Student: The target is an ArsR family transcriptional regulator from Burkholderiales, and the binder is a 65-residue minibinder. These are the sequences.
Target: MNEVDIVKALSALAQPVRLEMFRALTGAGRAGMTPGTMAQTLRVSPTALSFHLKELANSGLVTQERASRNIIYRSAPEEMNSILTFLSKHCCREIEEGAHADEDQAGMQ
Starting binder: SEEQRKLKPIIKAMLAFFKTAGVEFTEEEEKRFAKIGSLSLEEYKEVLKELFKKLKPVVKELLSQ

Folding the sequences together gives this model.
């Protein structure tokens, strides 16, 4: 994950509807949600939902899986954790990198 | 600097995300963010470190749905 990917991910969540979609998908876990379920749960028009799903998918925060005639969407929580890891290693630790490697691994688990 | 050029979009994206997520900032913090384009590299790193500390709990809460 690089700085461009981080900006895309955070910008994708900097919209109230997309933030709530990500929360709902995270709460659904591995079961995920269909677009129909999301539209009903979040009270979002099918057109707006489709646009926001594309934005979330492009950011890497949401994945899709074809299941016969359905598409199942899931959050990718590992992408959010990757943002924290990148910032820890490249932006917040570069000043003291030599001392922290072991502690960060322990802290992340 | 080149490092500041890379950090500026990240900080701006973090601030936009925080506003959407309902994170409040003090008047002093908002004044500091308004000057982000004129900050030294050291001050950019300090701002990023502070925002990262705020980011960690927000991400943890977001992922605990």
């Amino acid at each position: 994950m690089n700085e461009v990917d981080i900006v895309k991910a955070l910008s994708a969540l900097a919209q109230p509807v997309r933030l709530e979609m990500f929360r709902a998908l995270t709460g659904a876990g591995r079961a995920g949600m269909t677009p129909g379920t999301m539209a009903q749960t979040l009270r979002v028009s099918p057109t707006a939902l489709s646009f926001h799903l594309k934005e979330l998918a492009n950011s890497g925060l949401v994945t899709q899986e074809r299941a016969s005639r359905n598409i199942i969407y899931r959050s990718a929580p590992e992408e959010m954790n990757s943002i924290l890891t990148f910032l820890s290693k490249h932006c917040c630790r570069e000043i003291e990198e030599g001392a922290h490697a072991d502690e960060d691994q322990a802290g992340m688990q | 600097s080149e490092e500041q050029r890379k950090l500026k979009p990240i900080i701006k994206a973090m601030l936009a995300f925080f506003k959407t997520a309902g994170v409040e900032f003090t008047e002093e913090e908002e004044k500091r963010f308004a000057k982000i384009g004129s900050l030294s590299l050291e001050e950019y790193k300090e701002v990023l470190k502070e925002l990262f500390k705020k980011l960690k709990p927000v991400v943890k809460e977001l992922l605990s749905q």
Where does the binder sit?

Tutor: ArsR proteins are typically DNA-binding repressors. Here the site is mostly helical and greasy. Target Val7, Leu10 and Leu13 lie near its start, then Leu19, Phe22 and Arg23, then Pro77, Met80, Leu84, Leu87 and Cys91. The binder covers it with helices 1 and 3. In helix 1, Ala13, Met14 and Phe17 meet target Leu10, while Thr20 sits by target Ala14 to Leu19. In helix 3, Phe52 covers target Leu84 and Leu87, Leu62 and Leu63 sit around target Phe22, and Glu61 forms a salt bridge with target Arg23. Both the structures and the verdicts on binding are computed, not measured, so real binding remains unknown.

Student: The first candidate carries the substitutions A21V, L48K and L63Y. How does it compare with the parent, here the starting design?

Tutor: It is far inferior by the score, so the parent stays. Tyr63 keeps the old leucine's contacts with target Phe22, Pro77 and Met80 and adds Thr26. Lys48 gains hydrogen bonds to the backbone of target His90 and Cys91, and Val21 now reaches target Leu19. However, binder Leu62 loses target Leu19, and Gln65 loses target Arg23 and Thr26. Perhaps the bulkier tyrosine disturbs its neighbours, but the contacts don't prove it.

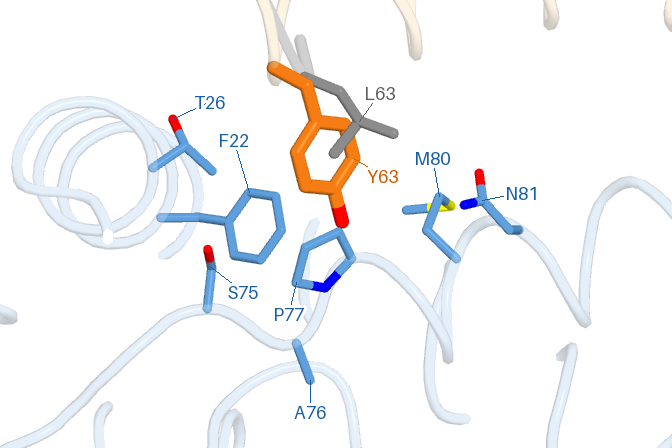
Close-up of L63Y, with the old side chain gray, the new one orange and target residues including Phe22, Pro77 and Met80 blue. These views use one predicted model apiece and draw its polar contacts as dashes; some don't hold up in repeat predictions, and the text doesn't count them.

Student: Next, from the same parent: L7W, F17L, K45Y and L63K, all in the two contacting helices.

Tutor: Predicted affinity falls sharply, and the parent stays. The model finds no placement it can trust, so new contacts can't be read. In the parent, Leu7 touches target Cys91, Phe17 covers target Leu10 and Leu13, Lys45 meets target Ile95, and Leu63 rests on target Phe22, Pro77 and Met80. A charged lysine probably suits that last, greasy spot poorly, though four changes came together.

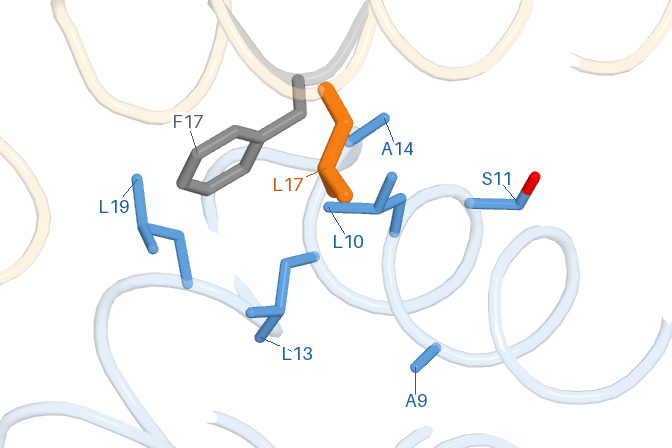
Close-up of F17L, with the variant laid onto the earlier design's pose, near target Leu10 and Leu13.

Student: What about T26S, E30R and F52Y, where only position 52 touches the target?

Tutor: Predicted affinity is about unchanged, so the parent stays. Tyr52 keeps every contact of the phenylalanine: target Leu84, Leu87, Ser88 and Cys92. Binder positions 26 and 30 touch nothing steadily before or after, and Leu7 loses target Cys91. Tyrosine is probably accepted because it keeps the aromatic ring.

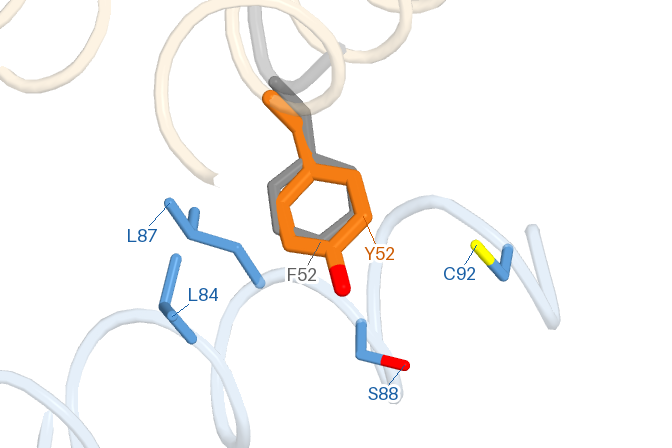
Close-up of F52Y beside target Leu84, Leu87, Ser88 and Cys92.

Student: The next candidate has E3F and A16I in helix 1, and Q65H at the chain's end.

Tutor: This one is inferior by the score, and the parent stays. Phe3 only grazes target His90, while Ile16 settles more firmly on target Ala14. His65 holds target Arg23 and Thr26 more weakly than glutamine does, and Thr20 loses its hydrogen bond to the backbone of target Ala14. The weaker hold at the chain's end may contribute, but nothing isolates it.

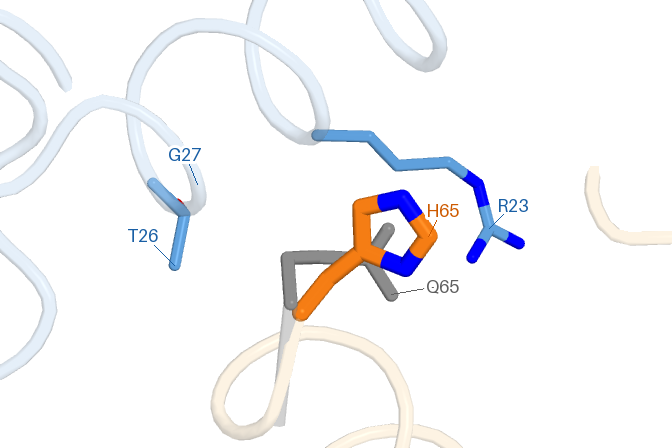
Close-up of Q65H near target Arg23, Thr26 and Gly27.

Student: Then T20I, K49V and L63D?

Tutor: Predicted affinity decreases greatly; the parent stays. Ile20 leaves target Ala14, Gln15 and Pro16, keeps Leu19, and turns to Phe22, Arg23 and Thr26. Val49 makes only glancing contacts, as lysine did. Asp63 loses the leucine's hold on target Phe22 and Met80 and merely skims Pro77 and Asn81. A negative charge is likely a poor match for that greasy patch.

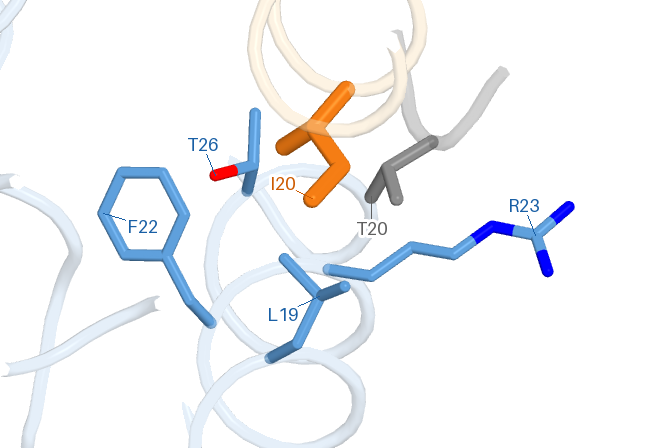
Close-up of T20I, with the old binder laid onto the new pose, near target Leu19, Phe22, Arg23 and Thr26.

Student: And F17Y, K49L and F52I?

Tutor: By the score it is inferior, so nothing is carried forward. Tyr17 still covers target Leu10 and Leu13, and Leu49 loses only a faint touch on target Cys92. Ile52, by contrast, keeps target Leu87 but gives up Leu84, Ser88 and Cys92. A plausible reason is that isoleucine, smaller and without a ring, covers less surface.

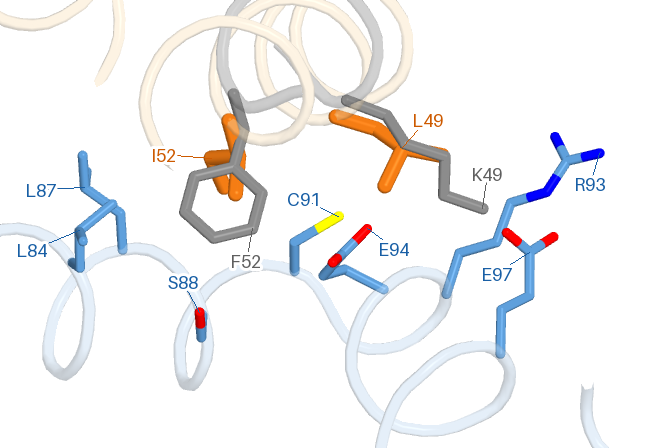
Close-up of F52I and K49L near target Leu84, Leu87, Ser88 and Cys91.

Student: The next set is P9A, F18L, F52Y and K56E.

Tutor: Predicted affinity rises, and this candidate becomes the parent with all four substitutions. Ala9 grazes target Val7 just as proline did, and Leu18 touches nothing, like the phenylalanine before it. Tyr52 holds target Leu84, Leu87 and Ser88, trading Cys92 for Cys91. Glu56 rests more firmly on target Leu84 than lysine did, while Thr20 loses its backbone hydrogen bond to target Ala14. These modest shifts don't single out a cause.

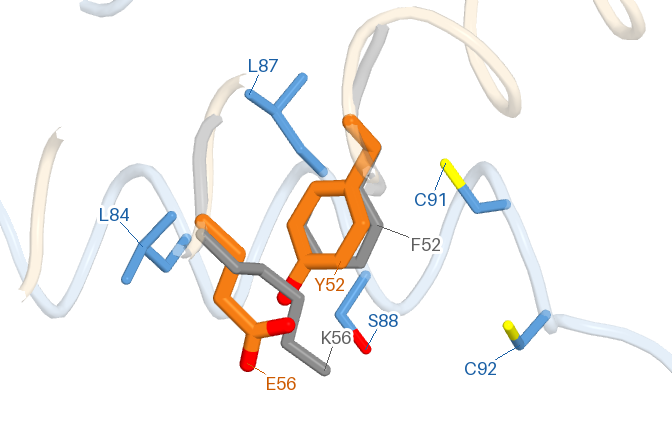
Close-up of F52Y and K56E near target Leu84, Leu87, Ser88, Cys91 and Cys92.

Student: From this new parent, K8M and A34E come with Y52F and E56K, which restore the starting residues at 52 and 56.

Tutor: The score barely separates the two, and the parent stays. Phe52 keeps target Leu84, Leu87 and Ser88 and swaps Cys91 back to Cys92. Lys56 only grazes target Leu84, and Met14 loses target Leu87. Positions 8 and 34 have no steady target contact. Phenylalanine and tyrosine again look interchangeable at 52, though the other changes blur the comparison.

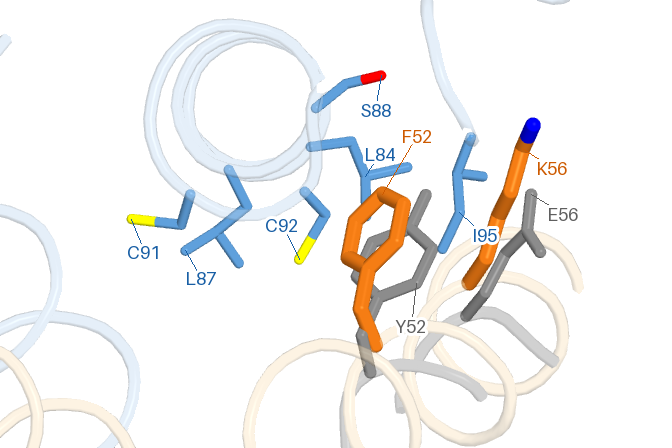
Close-up of Y52F and E56K near target Leu84, Leu87, Ser88 and Cys92.

Student: Now F17S, K45W, E61Q and L62H together.

Tutor: The candidate is far inferior by the score, with no trustworthy placement; the parent stays. In that parent, Phe17 covers target Leu10 and Leu13, Glu61 pairs with target Arg23, and Leu62 sits on target Leu19, Phe22 and Arg23. Lys45 has no steady contact. Glutamine has no charge to offer Arg23, and serine is small and polar where a large ring sat, so either could hurt.

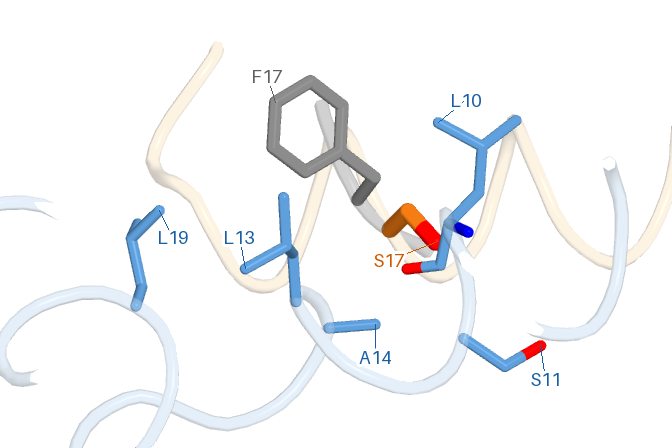
Close-up of F17S, with the variant laid onto the earlier design's pose, near target Leu10 and Leu13.

Student: What do A9Y, A13F and M14F do, all adding aromatic rings to helix 1?

Tutor: Predicted affinity is lower, and the parent stays. Tyr9 still only grazes target Val7, and Phe13 keeps target Val7 and Leu10. Phe14 holds target Leu10 and Leu87 and adds Ile6 and Ile83. Yet binder Leu63 loses target Phe22 and Met80. The added bulk may come at the expense of the fit elsewhere; extra contacts alone don't bring a better prediction.

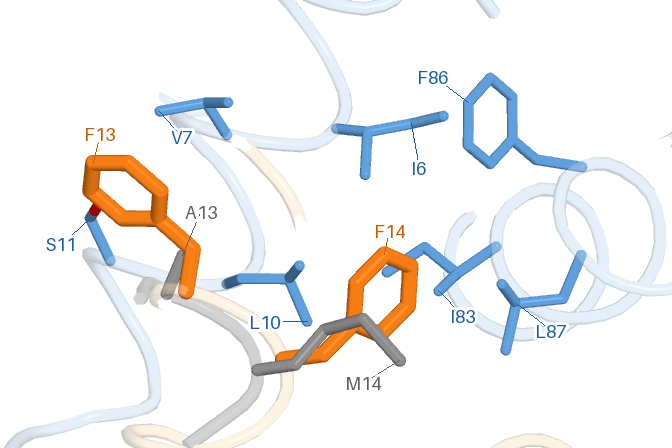
Close-up of M14F and A13F near target Ile6, Val7, Leu10 and Leu87.

Student: Next are M14Y, V59M and L62M.

Tutor: Predicted affinity drops by a large margin, so the parent stays. Oddly, all three new side chains keep their predecessors' contacts: Tyr14 with target Leu10 and Leu87, Met59 with Met80 and Leu84, and Met62 with Leu19, Phe22 and Arg23. Only Gln65 loses target Thr26. The contacts don't explain so large a fall.

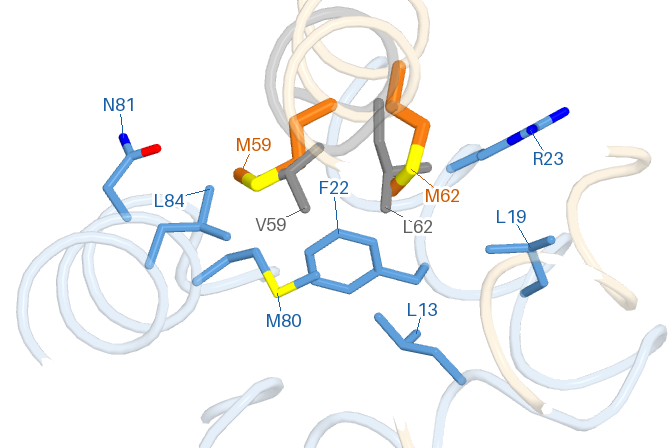
Close-up of L62M and V59M near target Leu19, Phe22, Arg23 and Leu84.

Student: And L7I, I10V, L62H and Q65A?

Tutor: It is inferior by the score, and the parent holds its place. Val10 keeps target Glu3, and position 7 has no steady contact either way. His62 keeps target Leu19 and Arg23 but loses Phe22, while Ala65 drops Arg23 and Thr26 and only grazes Gly27. Lys6 gains a salt bridge with target Glu3, evidently not enough to compensate. Alanine is probably too short to replace glutamine's reach.

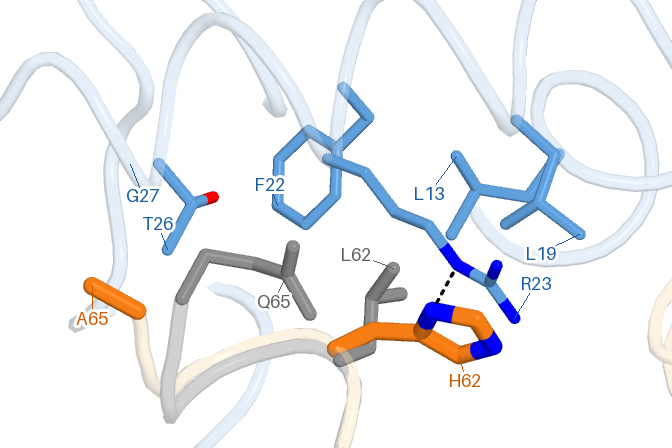
Close-up of L62H and Q65A near target Leu19, Phe22, Arg23, Thr26 and Gly27.

Student: The following candidate has L55Y, E56I and L62F in helix 3.

Tutor: Predicted affinity falls, and the parent stays. Tyr55 loses target Leu84, which Ile56 now only brushes. Phe62 keeps target Leu19 and Arg23 but not Phe22. Around them, Tyr52 also leaves target Leu84 and Val59 leaves target Met80. The larger rings at 55 and 62 may fit poorly, but the three changes can't be separated.

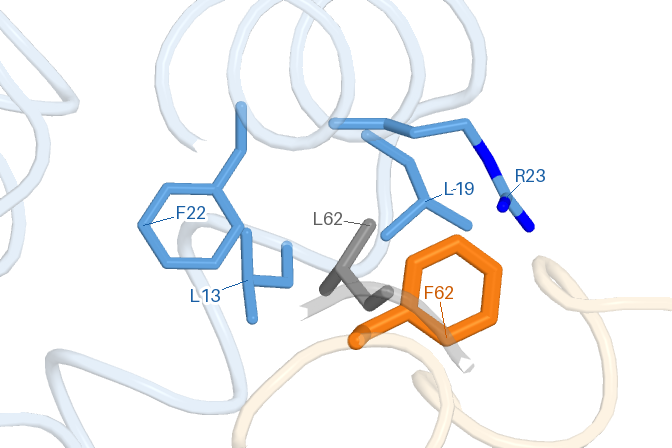
Close-up of L62F near target Leu19, Phe22 and Arg23.

Student: How about I10Q, T20S, K45H and K49R?

Tutor: The score puts it below the parent, which stays. Gln10 trades a firm contact with target Glu3 for faint ones elsewhere. Ser20 gains a hydrogen bond to the backbone of target Leu13 and keeps Ala14 and Gln15, but loses Pro16 and Leu19. His45 gains a hydrogen bond to the backbone of target Cys91, and Arg49 moves from Cys91 to Ile95. Serine lacks threonine's methyl group, which may explain its smaller coverage.

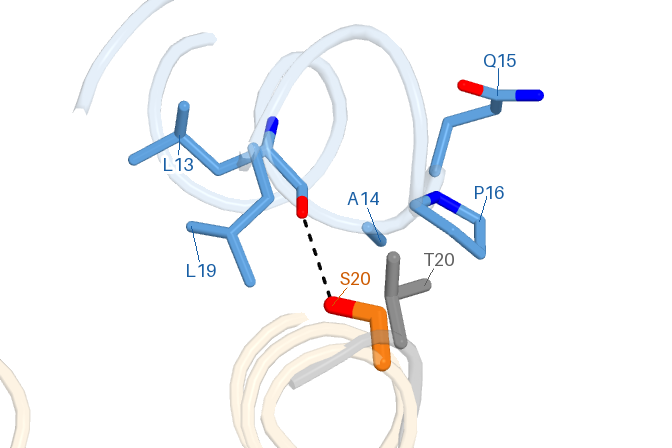
Close-up of T20S near target Leu13, Ala14, Gln15, Pro16 and Leu19.

Student: Then A13S, M14I, K49R and Y52F?

Tutor: Predicted affinity is practically level, so the parent stays. Ser13 keeps target Val7 and Leu10, and Phe52 keeps Leu84, Leu87 and Ser88 without Cys91. Ile14 touches target Leu10 and Leu87 more lightly than methionine does, and Arg49 moves from Cys91 to Cys92. Serine is nearly as small as alanine, which probably helps it fit at 13.

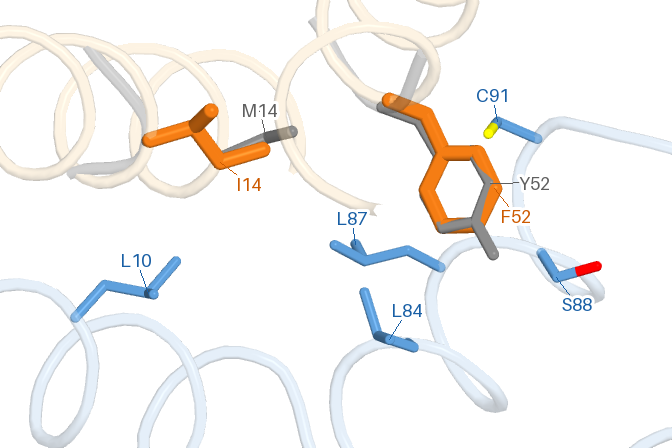
Close-up of Y52F and M14I near target Leu10, Leu84, Leu87 and Ser88.

Student: Q4A, G37D and E50L all sit away from the target. Does that matter?

Tutor: The candidate is superior by the score and becomes the parent, carrying all three substitutions forward. None of these positions has a steady target contact before or after, so the interface doesn't explain the gain. An effect on the binder's own fold is possible, but that is only a guess.

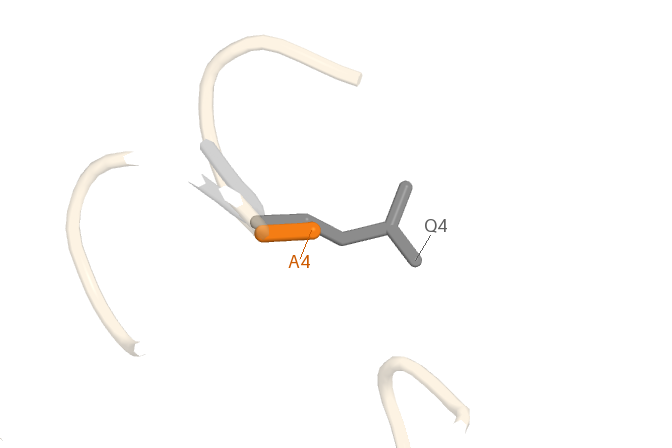
Close-up of Q4A, with no target residue close enough to be drawn.

Student: On that parent, what happens with M14F, K49Y and L62I?

Tutor: Predicted affinity is far lower, and the parent stays. Phe14 keeps target Leu10 and Leu87, and Tyr49 gains firmer contacts with Cys92 and Ile95. Ile62 holds target Phe22 and Arg23 but loses Leu19. Nearby, Glu56 loses target Leu84 and Leu63 loses target Phe22. Isoleucine is as greasy as leucine but branches differently, so shape may matter at 62.

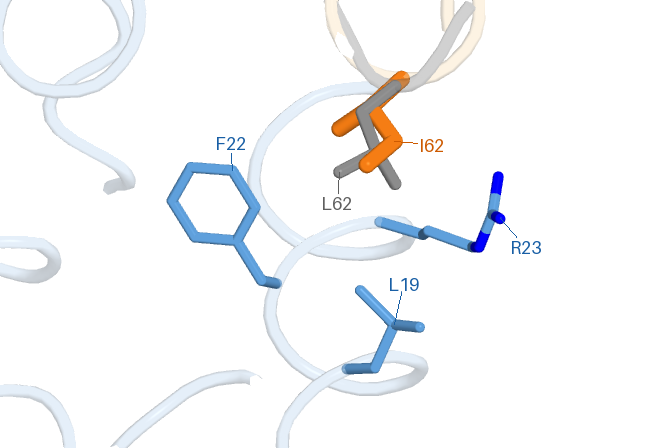
Close-up of L62I near target Leu19, Phe22 and Arg23.

Student: Next come A16R, Y52W, V59P and E61I.

Tutor: This candidate is far inferior by the score; the parent stays. Trp52 keeps most of tyrosine's contacts, losing target Ile95 and gaining Cys91, and Arg16 only grazes target Ser11 and Ala14. Pro59 loses target Met80 and Leu84. Ile61 can't form the salt bridge with target Arg23, leaving only a hydrogen bond from its backbone. Proline tends to disrupt helices, a likely problem in the middle of helix 3.

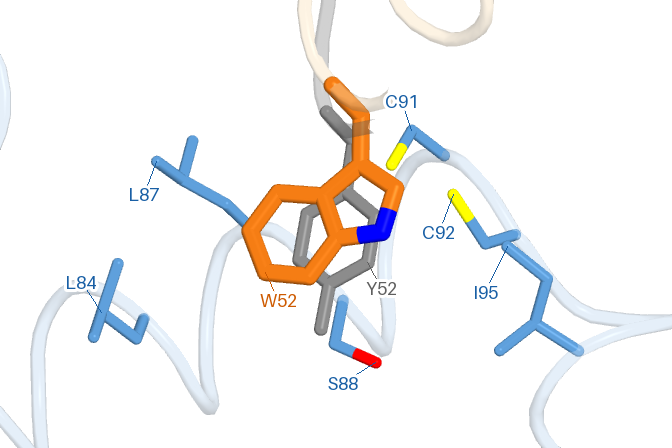
Close-up of Y52W near target Leu84, Leu87, Ser88, Cys91 and Cys92.

Student: And K6Y, F17N, L62Y and Q65L?

Tutor: Predicted affinity decreases greatly, so the parent stays. The whole binder shifts on the target. Asn17 swaps target Leu10 and Leu13 for hydrogen bonds with Ser11 and contact with Ala14. Tyr62 leaves target Leu19, Phe22 and Arg23 for Thr26, Met80 and Leu84, with a hydrogen bond to the backbone of Pro77. Leu65 keeps Thr26 but not Arg23, Tyr6 keeps Glu3, and Ala13 loses Val7 and Leu10. Polar asparagine is probably a weak substitute for a greasy ring at 17.

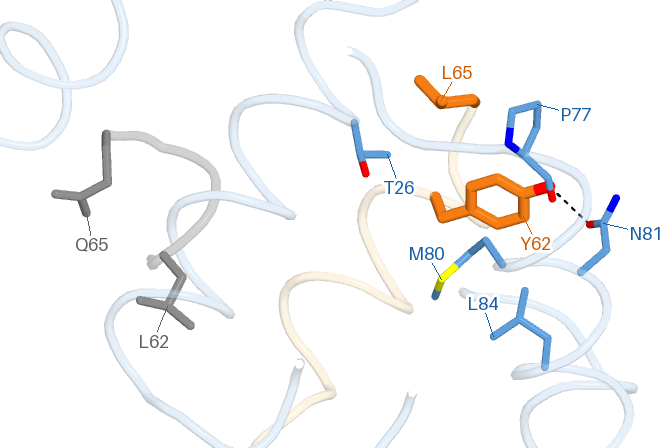
Close-up of L62Y and Q65L, with the old binder laid onto the new pose, near target Thr26, Pro77, Met80 and Leu84.

Student: Which design stands as the best overall?

Tutor: The parent of that last comparison, which combines P9A, F18L, F52Y and K56E with Q4A, G37D and E50L. Its predicted affinity is far higher than the starting design's, and its modelled interface is confident.
Final binder: SEEARKLKAIIKAMLAFLKTAGVEFTEEEEKRFAKIDSLSLEEYKEVLKLLYKKLEPVVKELLSQ

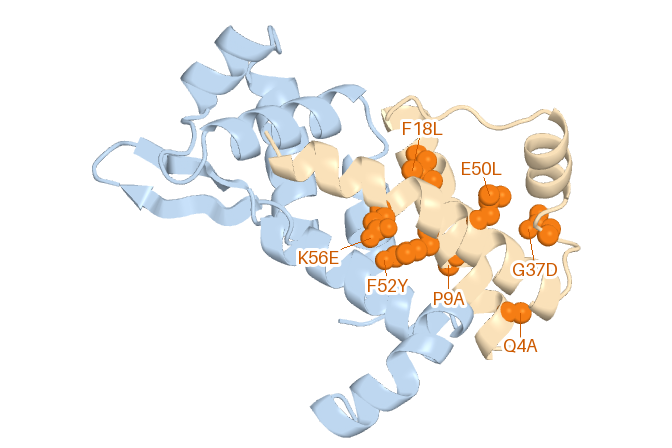
The whole final complex, with the target pale blue, the binder pale orange and the side chains that differ from the start shown as orange spheres.

Student: So what does this target want from a binder?

Tutor: The predictions favor a greasy core with a few polar partners at its edge. Keep leucine at 62 and 63, around target Phe22: every replacement tried there scores lower, including greasy ones at 62 and charged ones at 63. Keep phenylalanine at 17 against target Leu10 and Leu13. At 52, facing target Leu84 and Leu87, use phenylalanine or tyrosine; the candidates with isoleucine or tryptophan do worse. At 13 stay small, with alanine or serine. Methionine suits 14, where isoleucine comes out level but aromatic rings appear only in losing sets.

Around that core, the predictions favor glutamate at 61 to pair with target Arg23, threonine at 20 beside target Ala14 to Leu19, and glutamine at 65 near target Arg23 and Thr26. Avoid charge at 63 and proline at 59, where valine meets target Met80 and Leu84. Most of these substitutions were tested in groups, so treat each preference as a lead rather than a proven rule. And look beyond the interface: one of the gains comes from positions that never touch the target.